User: The target is an ArsR/SmtB family transcription factor from Eubacteriales, possibly just one domain of it, and the binder is a 121-residue nanobody.

Target: MRLEPCGFIICKKERKGAGHYFGRALSINHQMNHQKEHHCPCDPKFVPAMADFFRVLGDPTRIRLIAILHEQETCVTELAERLRMTQSAVSHQLNILKAHKIVAQRRVGRQIFYSLPEQNIWPIIETGLSHLAEK

Starting design: QVQLQESGGGLVQAGGSLRLSCAASGRTSSRFTNGWFRQAPGKEREFVAAIGVSTGSTNYADSVKGRFTISRDNAKNTVYLQMNSLKPEDTAVYYCAALALDDSGNFAYYWGQGTQVTVSS

Modelled complex:
Amino acid sequence: MRLEPCGFIICKKERKGAGHYFGRALSINHQMNHQKEHHCPCDPKFVPAMADFFRVLGDPTRIRLIAILHEQETCVTELAERLRMTQSAVSHQLNILKAHKIVAQRRVGRQIFYSLPEQNIWPIIETGLSHLAEK
Amino acid sequence: QVQLQESGGGLVQAGGSLRLSCAASGRTSSRFTNGWFRQAPGKEREFVAAIGVSTGSTNYADSVKGRFTISRDNAKNTVYLQMNSLKPEDTAVYYCAALALDDSGNFAYYWGQGTQVTVSS
């Protein structure tokens, strides 16, 4: 068993160890912020989850939707008009983004508005745009 | 769409400083990155500096690193290029650029008309 954390975070495993390992492992594990629902970097599912996340971003329509919503909160009707898509097609893409928690939804009467959450993935998109713009 | 207006160019002696400004109007809330490019007579337009609007991350051409600083005032929708330790080789027309969405939600570059910077020996 490795004692050092995966990128400064120890991924706890359910096992009994020698007293020396047990004491050290428990101390490190209690000090780490494990309480969030996020995958631990050591988790074998972390890399596939990252790949799935980028797969969701790897769509021209979804990138355009995210960019528009970064600009301002927008309803489905306006998104569809701007992108020259059907409302059904836009709603489908927004549902995919919502399922991955990339966008947030807000109801105002009969209108449904979409936005990027306060903490969102726009910095990732912006980094890609900057990389492409350099040449 | 997005209109960019450069200012602050002029004539300066080698070793001197200038500060360029680029004010944006129109659809300014949708700008994603801002940059400066320059073009000397008979040469291709070349990248100088860029700043990410959300990240604040900066990038510089090797020829200007340590001498030029790009910054942005979000409240004024204005980007600046502080140019220090100017050399005759810095003589060029400097263009402000912004990457933003057009009306159809496509990414597009928007350019100013340019401002002349002349560095005399």
């Amino acid at each position: 068993m490795r004692l050092e954390p995966c990128g400064f975070i120890i991924c706890k495993k359910e096992r009994k160890g020698a007293g020396h390992y047990f004491g050290r492992a428990l101390s490190i594990n209690h000090q780490m912020n494990h309480q969030k629902e996020h995958h631990c970097p050591c988790d074998p599912k972390f890399v596939p989850a990252m790949a799935d996340f980028f797969r969701v971003l790897g769509d021209p329509t979804r990138i355009r939707l995210i960019a528009i919503l970064h600009e301002q909160e927008t309803c489905v009707t306006e998104l569809a008009e701007r992108l020259r898509m059907t409302q059904s097609a836009v709603s489908h893409q927004l549902n995919i983004l919502k399922a991955h928690k990339i966008v947030a939804q807000r109801r105002v009467g009969r209108q449904i508005f979409y936005s990027l959450p306060e903490q969102n993935i726009w910095p990732i998109i912006e980094t890609g745009l900057s990389h492409l713009a350099e040449k | 769409q997005v209109q960019l207006q450069e200012s602050g160019g002029g004539l300066v002696q080698a070793g001197g400083s200038l500060r360029l400004s680029c004010a944006a109007s129109g659809r300014t809330s949708s700008r994603f990155t801002n940059g400066w490019f320059r073009q000397a007579p008979g040469k291709e337009r070349e990248f100088v500096a860029a700043i990410g609007v959300s990240t604040g991350s900066t990038n510089y051409a090797d020829s200007v690193k340590g001498r030029f600083t790009i910054s942005r005032d979000n409240a004024k929708n204005t980007v600046y290029l502080q140019m220090n330790s100017l050399k005759p080789e810095d003589t060029a027309v400097y263009y402000c650029a912004a990457l933003a969405l057009d009306d159809s939600g496509n990414f597009a570059y928007y350019w100013g008309q340019g401002t002349q910077v002349t560095v005399s020996s």

How does this design sit on the target?

Reply: It lies across a mostly helical surface. Numbering is sequential along each chain, not an antibody scheme. In CDR1, F32 rests against target A67, H70, W122 and L129. CDR2 hydrogen-bonds to target W122, E126 and E134, while CDR3 covers target I63, A67, I68 and L129 and hydrogen-bonds to R64 and R82. All structures and binding effects here are predictions, with no binder made or tested. Each candidate is compared with the reference, the best design so far.

User: G105 in CDR3 hydrogen-bonds through its backbone to target R64. Evaluate the effect of G105K on affinity.

Reply: Predicted affinity drops sharply, and the candidate has no reliable docked position. Lysine probably crowds a tight turn and brings positive charge toward the target's arginine. Glycine stays.

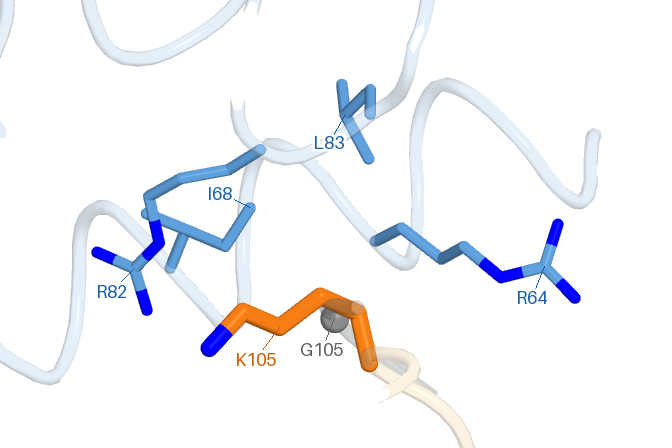
G105K near target R64, I68, R82 and L83, with the old side chain in gray, the new one in orange and the target's residues in blue. Dashes in these pictures mark polar contacts in a single prediction; the discussion ignores those that don't recur across predictions.

User: Its neighbour S104 also makes a backbone hydrogen bond to target R64. Should S104W be considered a downgrade?

Reply: No, it is a predicted upgrade and becomes the reference. Tryptophan keeps the backbone bond and lies against target R84. A broad aromatic ring suits arginine's flat, charged end, which may explain the gain.

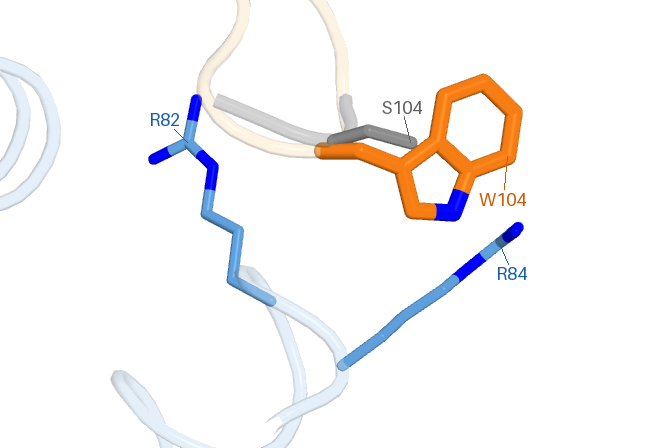
S104W with target R82 and R84.

User: T55 in CDR2 touches target P123 and E126, hydrogen-bonding to the latter through both backbone and side chain. Does T55Q bind less well?

Reply: Yes, far less well in the model, so threonine stays. Glutamine makes no lasting contact, and binder L101 loses touch with target E71. A short hydroxyl side chain seems placed to meet E126 in a way that a longer amide cannot.

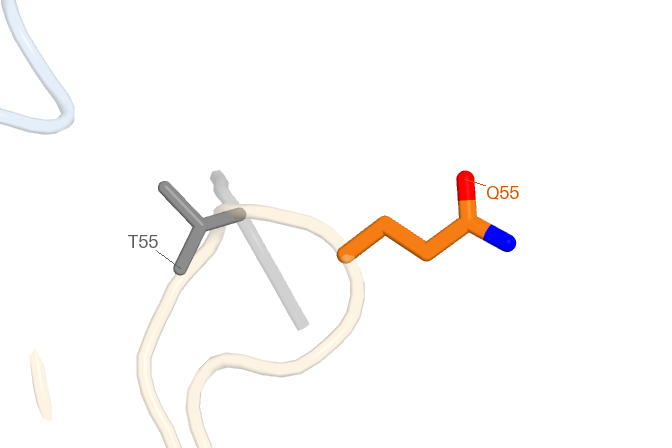
T55Q with the old binder laid onto the new pose, and no target residue close enough to draw.

User: R27 in CDR1 sits near the like-charged target R82. In CDR2, G52 grazes target E126 and S54 hydrogen-bonds to it, while N106 in CDR3 hydrogen-bonds to target R64. Comment on whether R27S+G52M+S54P+N106F favours binding.

Reply: It strongly disfavours predicted binding and is dropped. No convincing complex emerges. Proline lacks a backbone NH, phenylalanine cannot replace asparagine's hydrogen bond, and methionine may crowd the loop, but their effects cannot be separated.

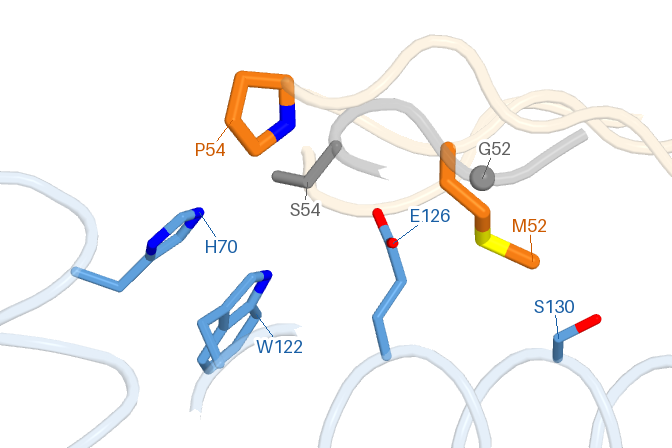
S54P and G52M with target H70, W122, E126 and S130.

User: Take R27 and S54 again, along with A50 in CDR2, which has no regular contact, and L99 in CDR3, which touches target L129. What does R27P+A50Q+S54Y+L99I do to affinity?

Reply: Predicted affinity increases, and all four mutations enter the reference. Q50 hydrogen-bonds to target E134 and the backbone of S130. Y54 keeps the backbone bond to target E126 and rests on H70, W122 and P123. P27 makes no lasting contact, and I99 only brushes target L129 and A133. Added contacts and relief of charge repulsion could both help, but no single mutation can be credited.

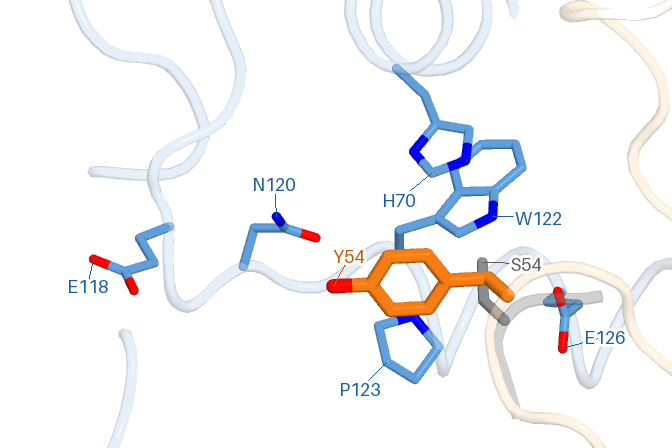
S54Y with target H70, W122, P123 and E126.

User: Q50 now touches target S130 and hydrogen-bonds to its backbone and to E134. Is Q50T a downgrade?

Reply: Yes, a large predicted downgrade, so glutamine stays. Threonine only grazes target A133 and seems too short to reach the former partners. Alanine lacked those bonds too, so threonine's branching close to the backbone may be a further problem.

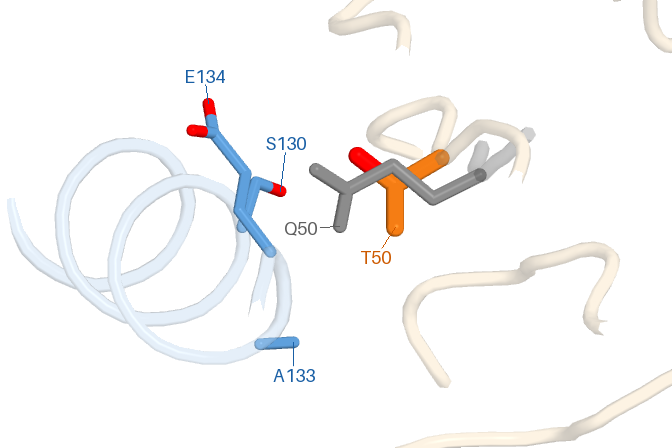
Q50T with target S130, A133 and E134.

User: T33 in CDR1 lightly touches target E126, L129 and S130. Q50, Y54 and T55 hold their contacts around target S130, W122 and E126. Does T33L+Q50A+Y54R+T55S bind less well?

Reply: No, it is predicted to bind about as well, and the reference stands. L33 settles against target S130, R54 against H70 and W122, and S55 keeps the hydrogen bonds to E126. A50 has no regular contact, and binder S30 leaves target E71. Gains may offset losses, but in this combination glutamine at 50 is dispensable and serine serves at 55.

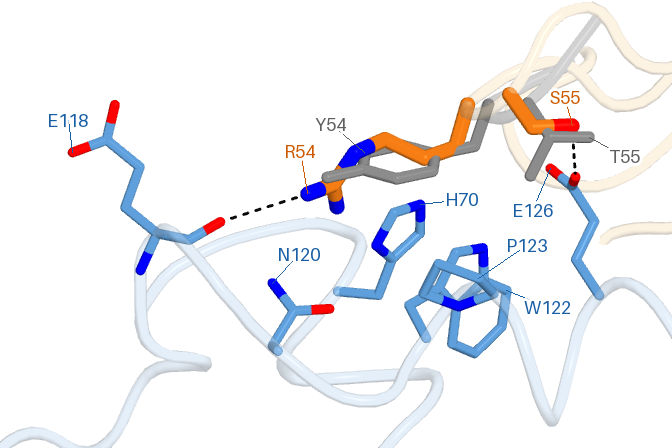
Y54R and T55S with target H70, W122, P123 and E126.

User: G52 only skims target E126. Does G52S favour or disfavour binding?

Reply: It heavily disfavours binding in the prediction, so glycine stays. Serine touches target E126 and hydrogen-bonds to S130, so the contacts do not explain the loss. The loop may need glycine's small size or backbone freedom.

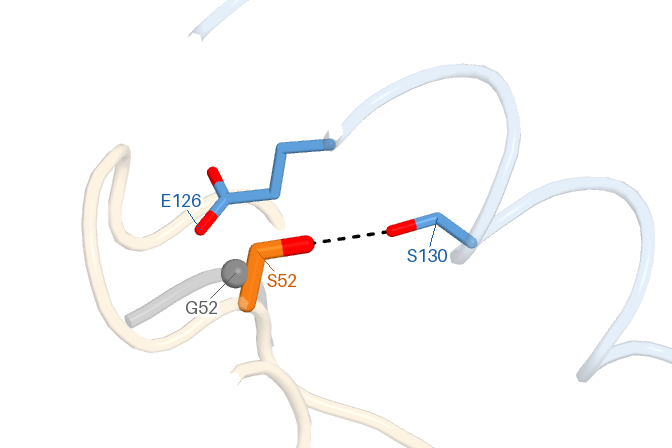
G52S with target E126 and S130.

User: F32 nestles among target A67, H70, E71, W122 and L129. Evaluate the effect of F32Y on affinity.

Reply: Predicted affinity decreases, and phenylalanine stays. Tyrosine hydrogen-bonds to target E71 but loses A67, and binder S30 loses its contact with E71. Accommodating the hydroxyl probably shifts the ring within a largely hydrophobic pocket.

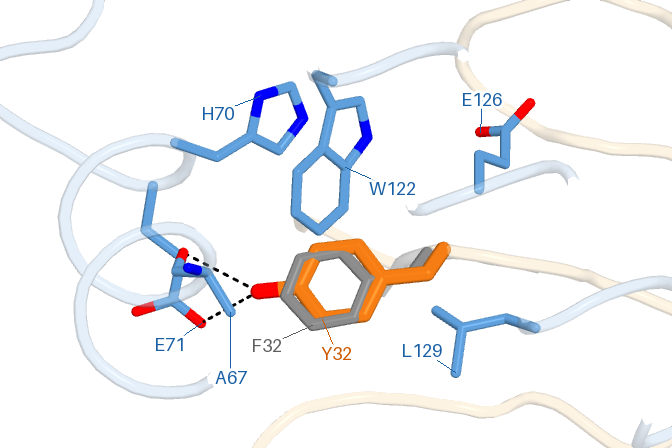
F32Y with target A67, H70, E71, W122 and L129.

User: Y54 lies on target H70, W122 and P123, with a backbone bond to E126. Would Y54R alone be a downgrade?

Reply: No, it is essentially a lateral move in the prediction, and tyrosine stays. Arginine keeps the backbone bond and the contact with target W122, which may matter more than H70 and P123.

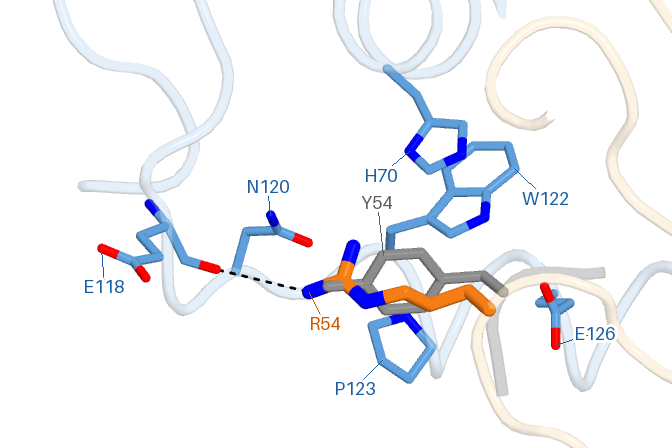
Y54R with target H70, W122, P123 and E126.

User: T33 makes only glancing contact with target E126, L129 and S130. Does T33I bind less well?

Reply: No, it is predicted to bind better and becomes the reference. Isoleucine sits firmly against target L129 and S130, probably filling the space with a larger nonpolar surface. Elsewhere, the binder's framework F47 moves from target E134 to K135, and binder N59 lets go of E134.

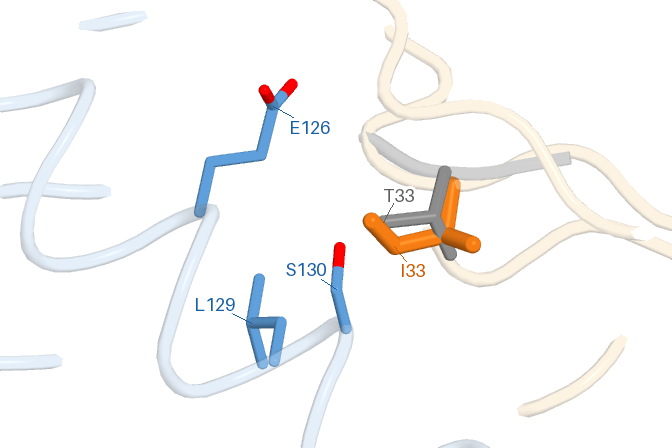
T33I with target E126, L129 and S130.

User: With I33 against target L129 and S130, comment on whether I33S favours binding.

Reply: It disfavours predicted binding, so isoleucine stays. Serine makes no lasting contact. Binder F47 returns from target K135 to E134, N59 regains its bond to E134, and Q50 switches from the backbone of target S130 to its side chain. These shifts apparently cannot replace the lost nonpolar packing.

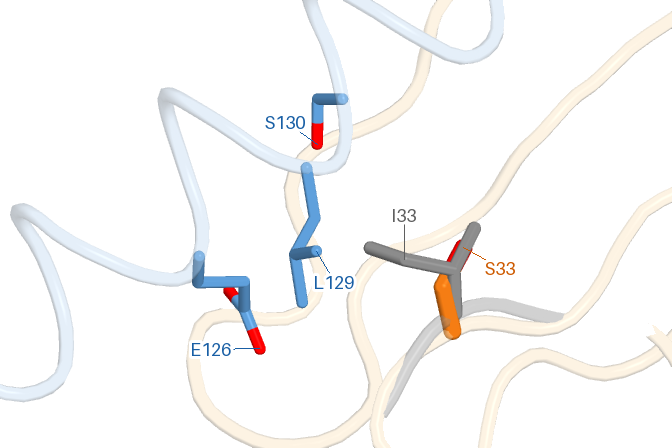
I33S with target E126, L129 and S130.

User: In this reference, Y54 still touches target H70, W122 and P123 and bonds to E126. How does Y54R affect affinity now?

Reply: There is no discernible effect on predicted affinity, and the reference is unchanged. Arginine keeps the backbone bond and rests on target W122 and P123. Its long chain and flat tip can plausibly stand in for a ring.

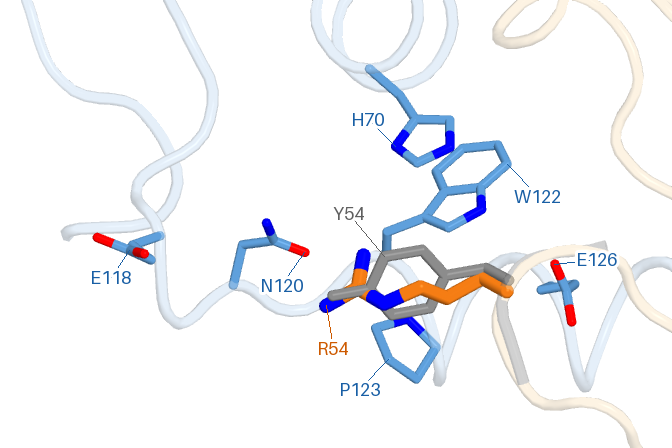
Y54R with target H70, W122, P123 and E126.

User: Starting from those same tyrosine contacts, is Y54H a downgrade?

Reply: No, the prediction is another sideways move, and tyrosine stays. Histidine also keeps target W122, P123 and the backbone bond to E126 while giving up H70. The position seems to accept various side chains that can lie against W122.

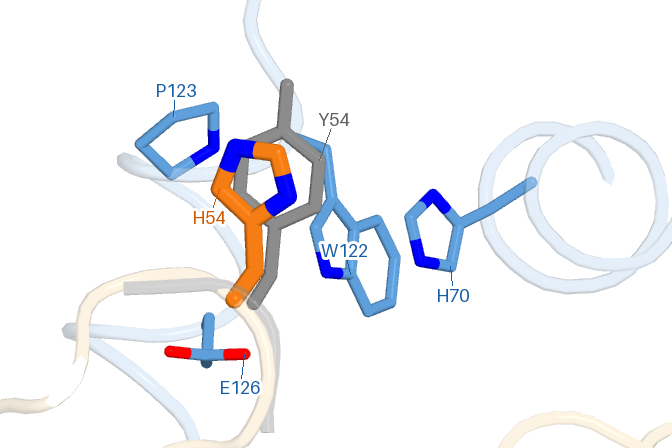
Y54H with target H70, W122, P123 and E126.

User: F32 fills the pocket by target W122 and L129, G52 skims target E126, T55 hydrogen-bonds to it, and D103 in CDR3 brushes target R82. Does F32W+G52Y+T55I+D103S bind less well?

Reply: Yes, it is predicted to bind far less well, with no dependable pose, and is dropped. Added bulk at 32 and 52 and the missing hydroxyl at 55 are plausible causes given the single mutations there, though none is isolated here.

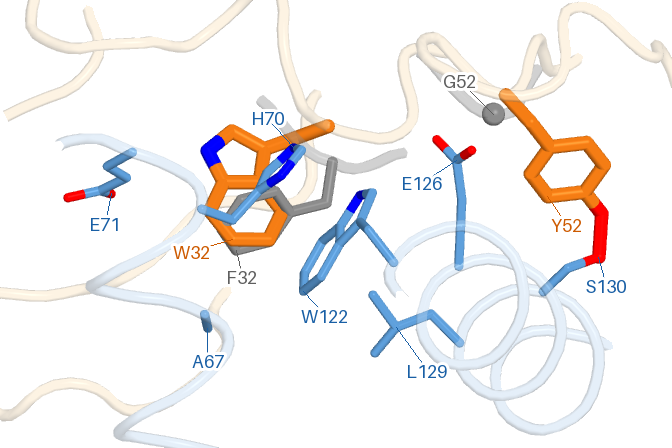
F32W and G52Y with target A67, H70, W122, E126, L129 and S130.

User: F107 in CDR3 rests on target I63, A67 and L129. Does F107Y favour or disfavour binding?

Reply: It strongly disfavours predicted binding, so phenylalanine stays. Tyrosine keeps those contacts, adds target R64 and hydrogen-bonds to the backbone of I63, while binder F47 picks up target E134. The contacts alone do not account for the drop. Burying a hydroxyl in this nonpolar patch may cost more than its bond returns.

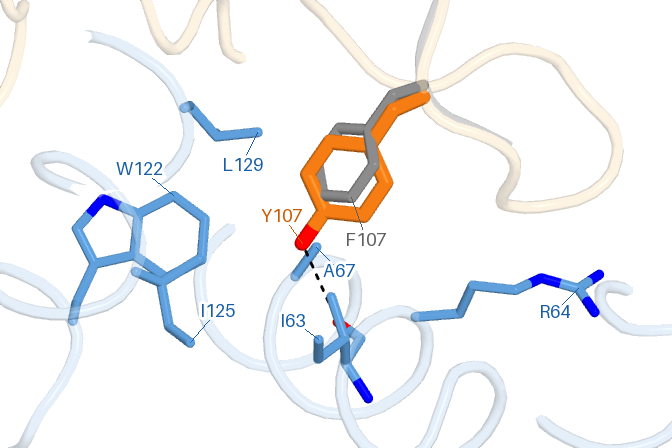
F107Y with target I63, R64, A67 and L129.

User: Which design is best overall, and what does this target want from a binder?

Reply: The best carries R27P+T33I+A50Q+S54Y+L99I+S104W. It has a confidently modelled interface and is predicted to bind far better than the start.

Final design: QVQLQESGGGLVQAGGSLRLSCAASGPTSSRFINGWFRQAPGKEREFVAQIGVYTGSTNYADSVKGRFTISRDNAKNTVYLQMNSLKPEDTAVYYCAAIALDDWGNFAYYWGQGTQVTVSS

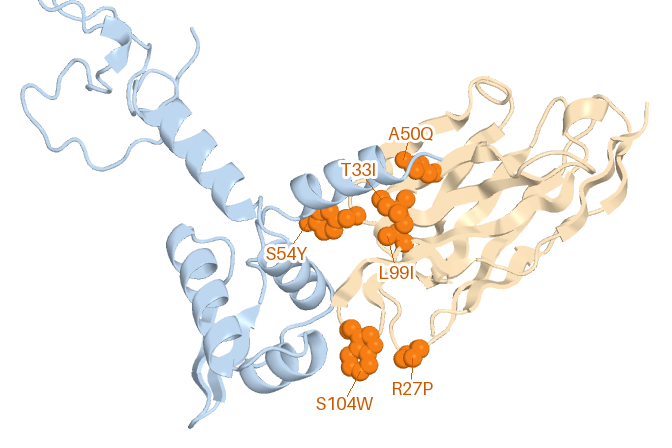
The whole final complex, with the target in pale blue, the binder in pale orange and the side chains that differ from the start as orange spheres.

The predictions favour a nonpolar core, with binder F32 and F107 against target A67 and L129, I33 against L129 and S130, and L101 over A67 and I68. At the edge, they favour tryptophan at binder position 104 beside target R84, with the CDR3 backbone and N106 bonding to target R64.

In the binder's CDR2, they favour a short hydroxyl side chain at 55 for target E126, and accept tyrosine, arginine or histidine at 54 against target W122. Glutamine at 50 reaches target S130 and fares much better than threonine, although alanine is tolerated in one combination.

They argue against replacing the binder's G52 or G105, putting glutamine at 55, shrinking 33 to serine, or adding a hydroxyl to F32 or F107. At 32, 52 and 107, a new hydrogen bond comes with weaker predicted binding, so fit appears to count for more than an extra polar contact.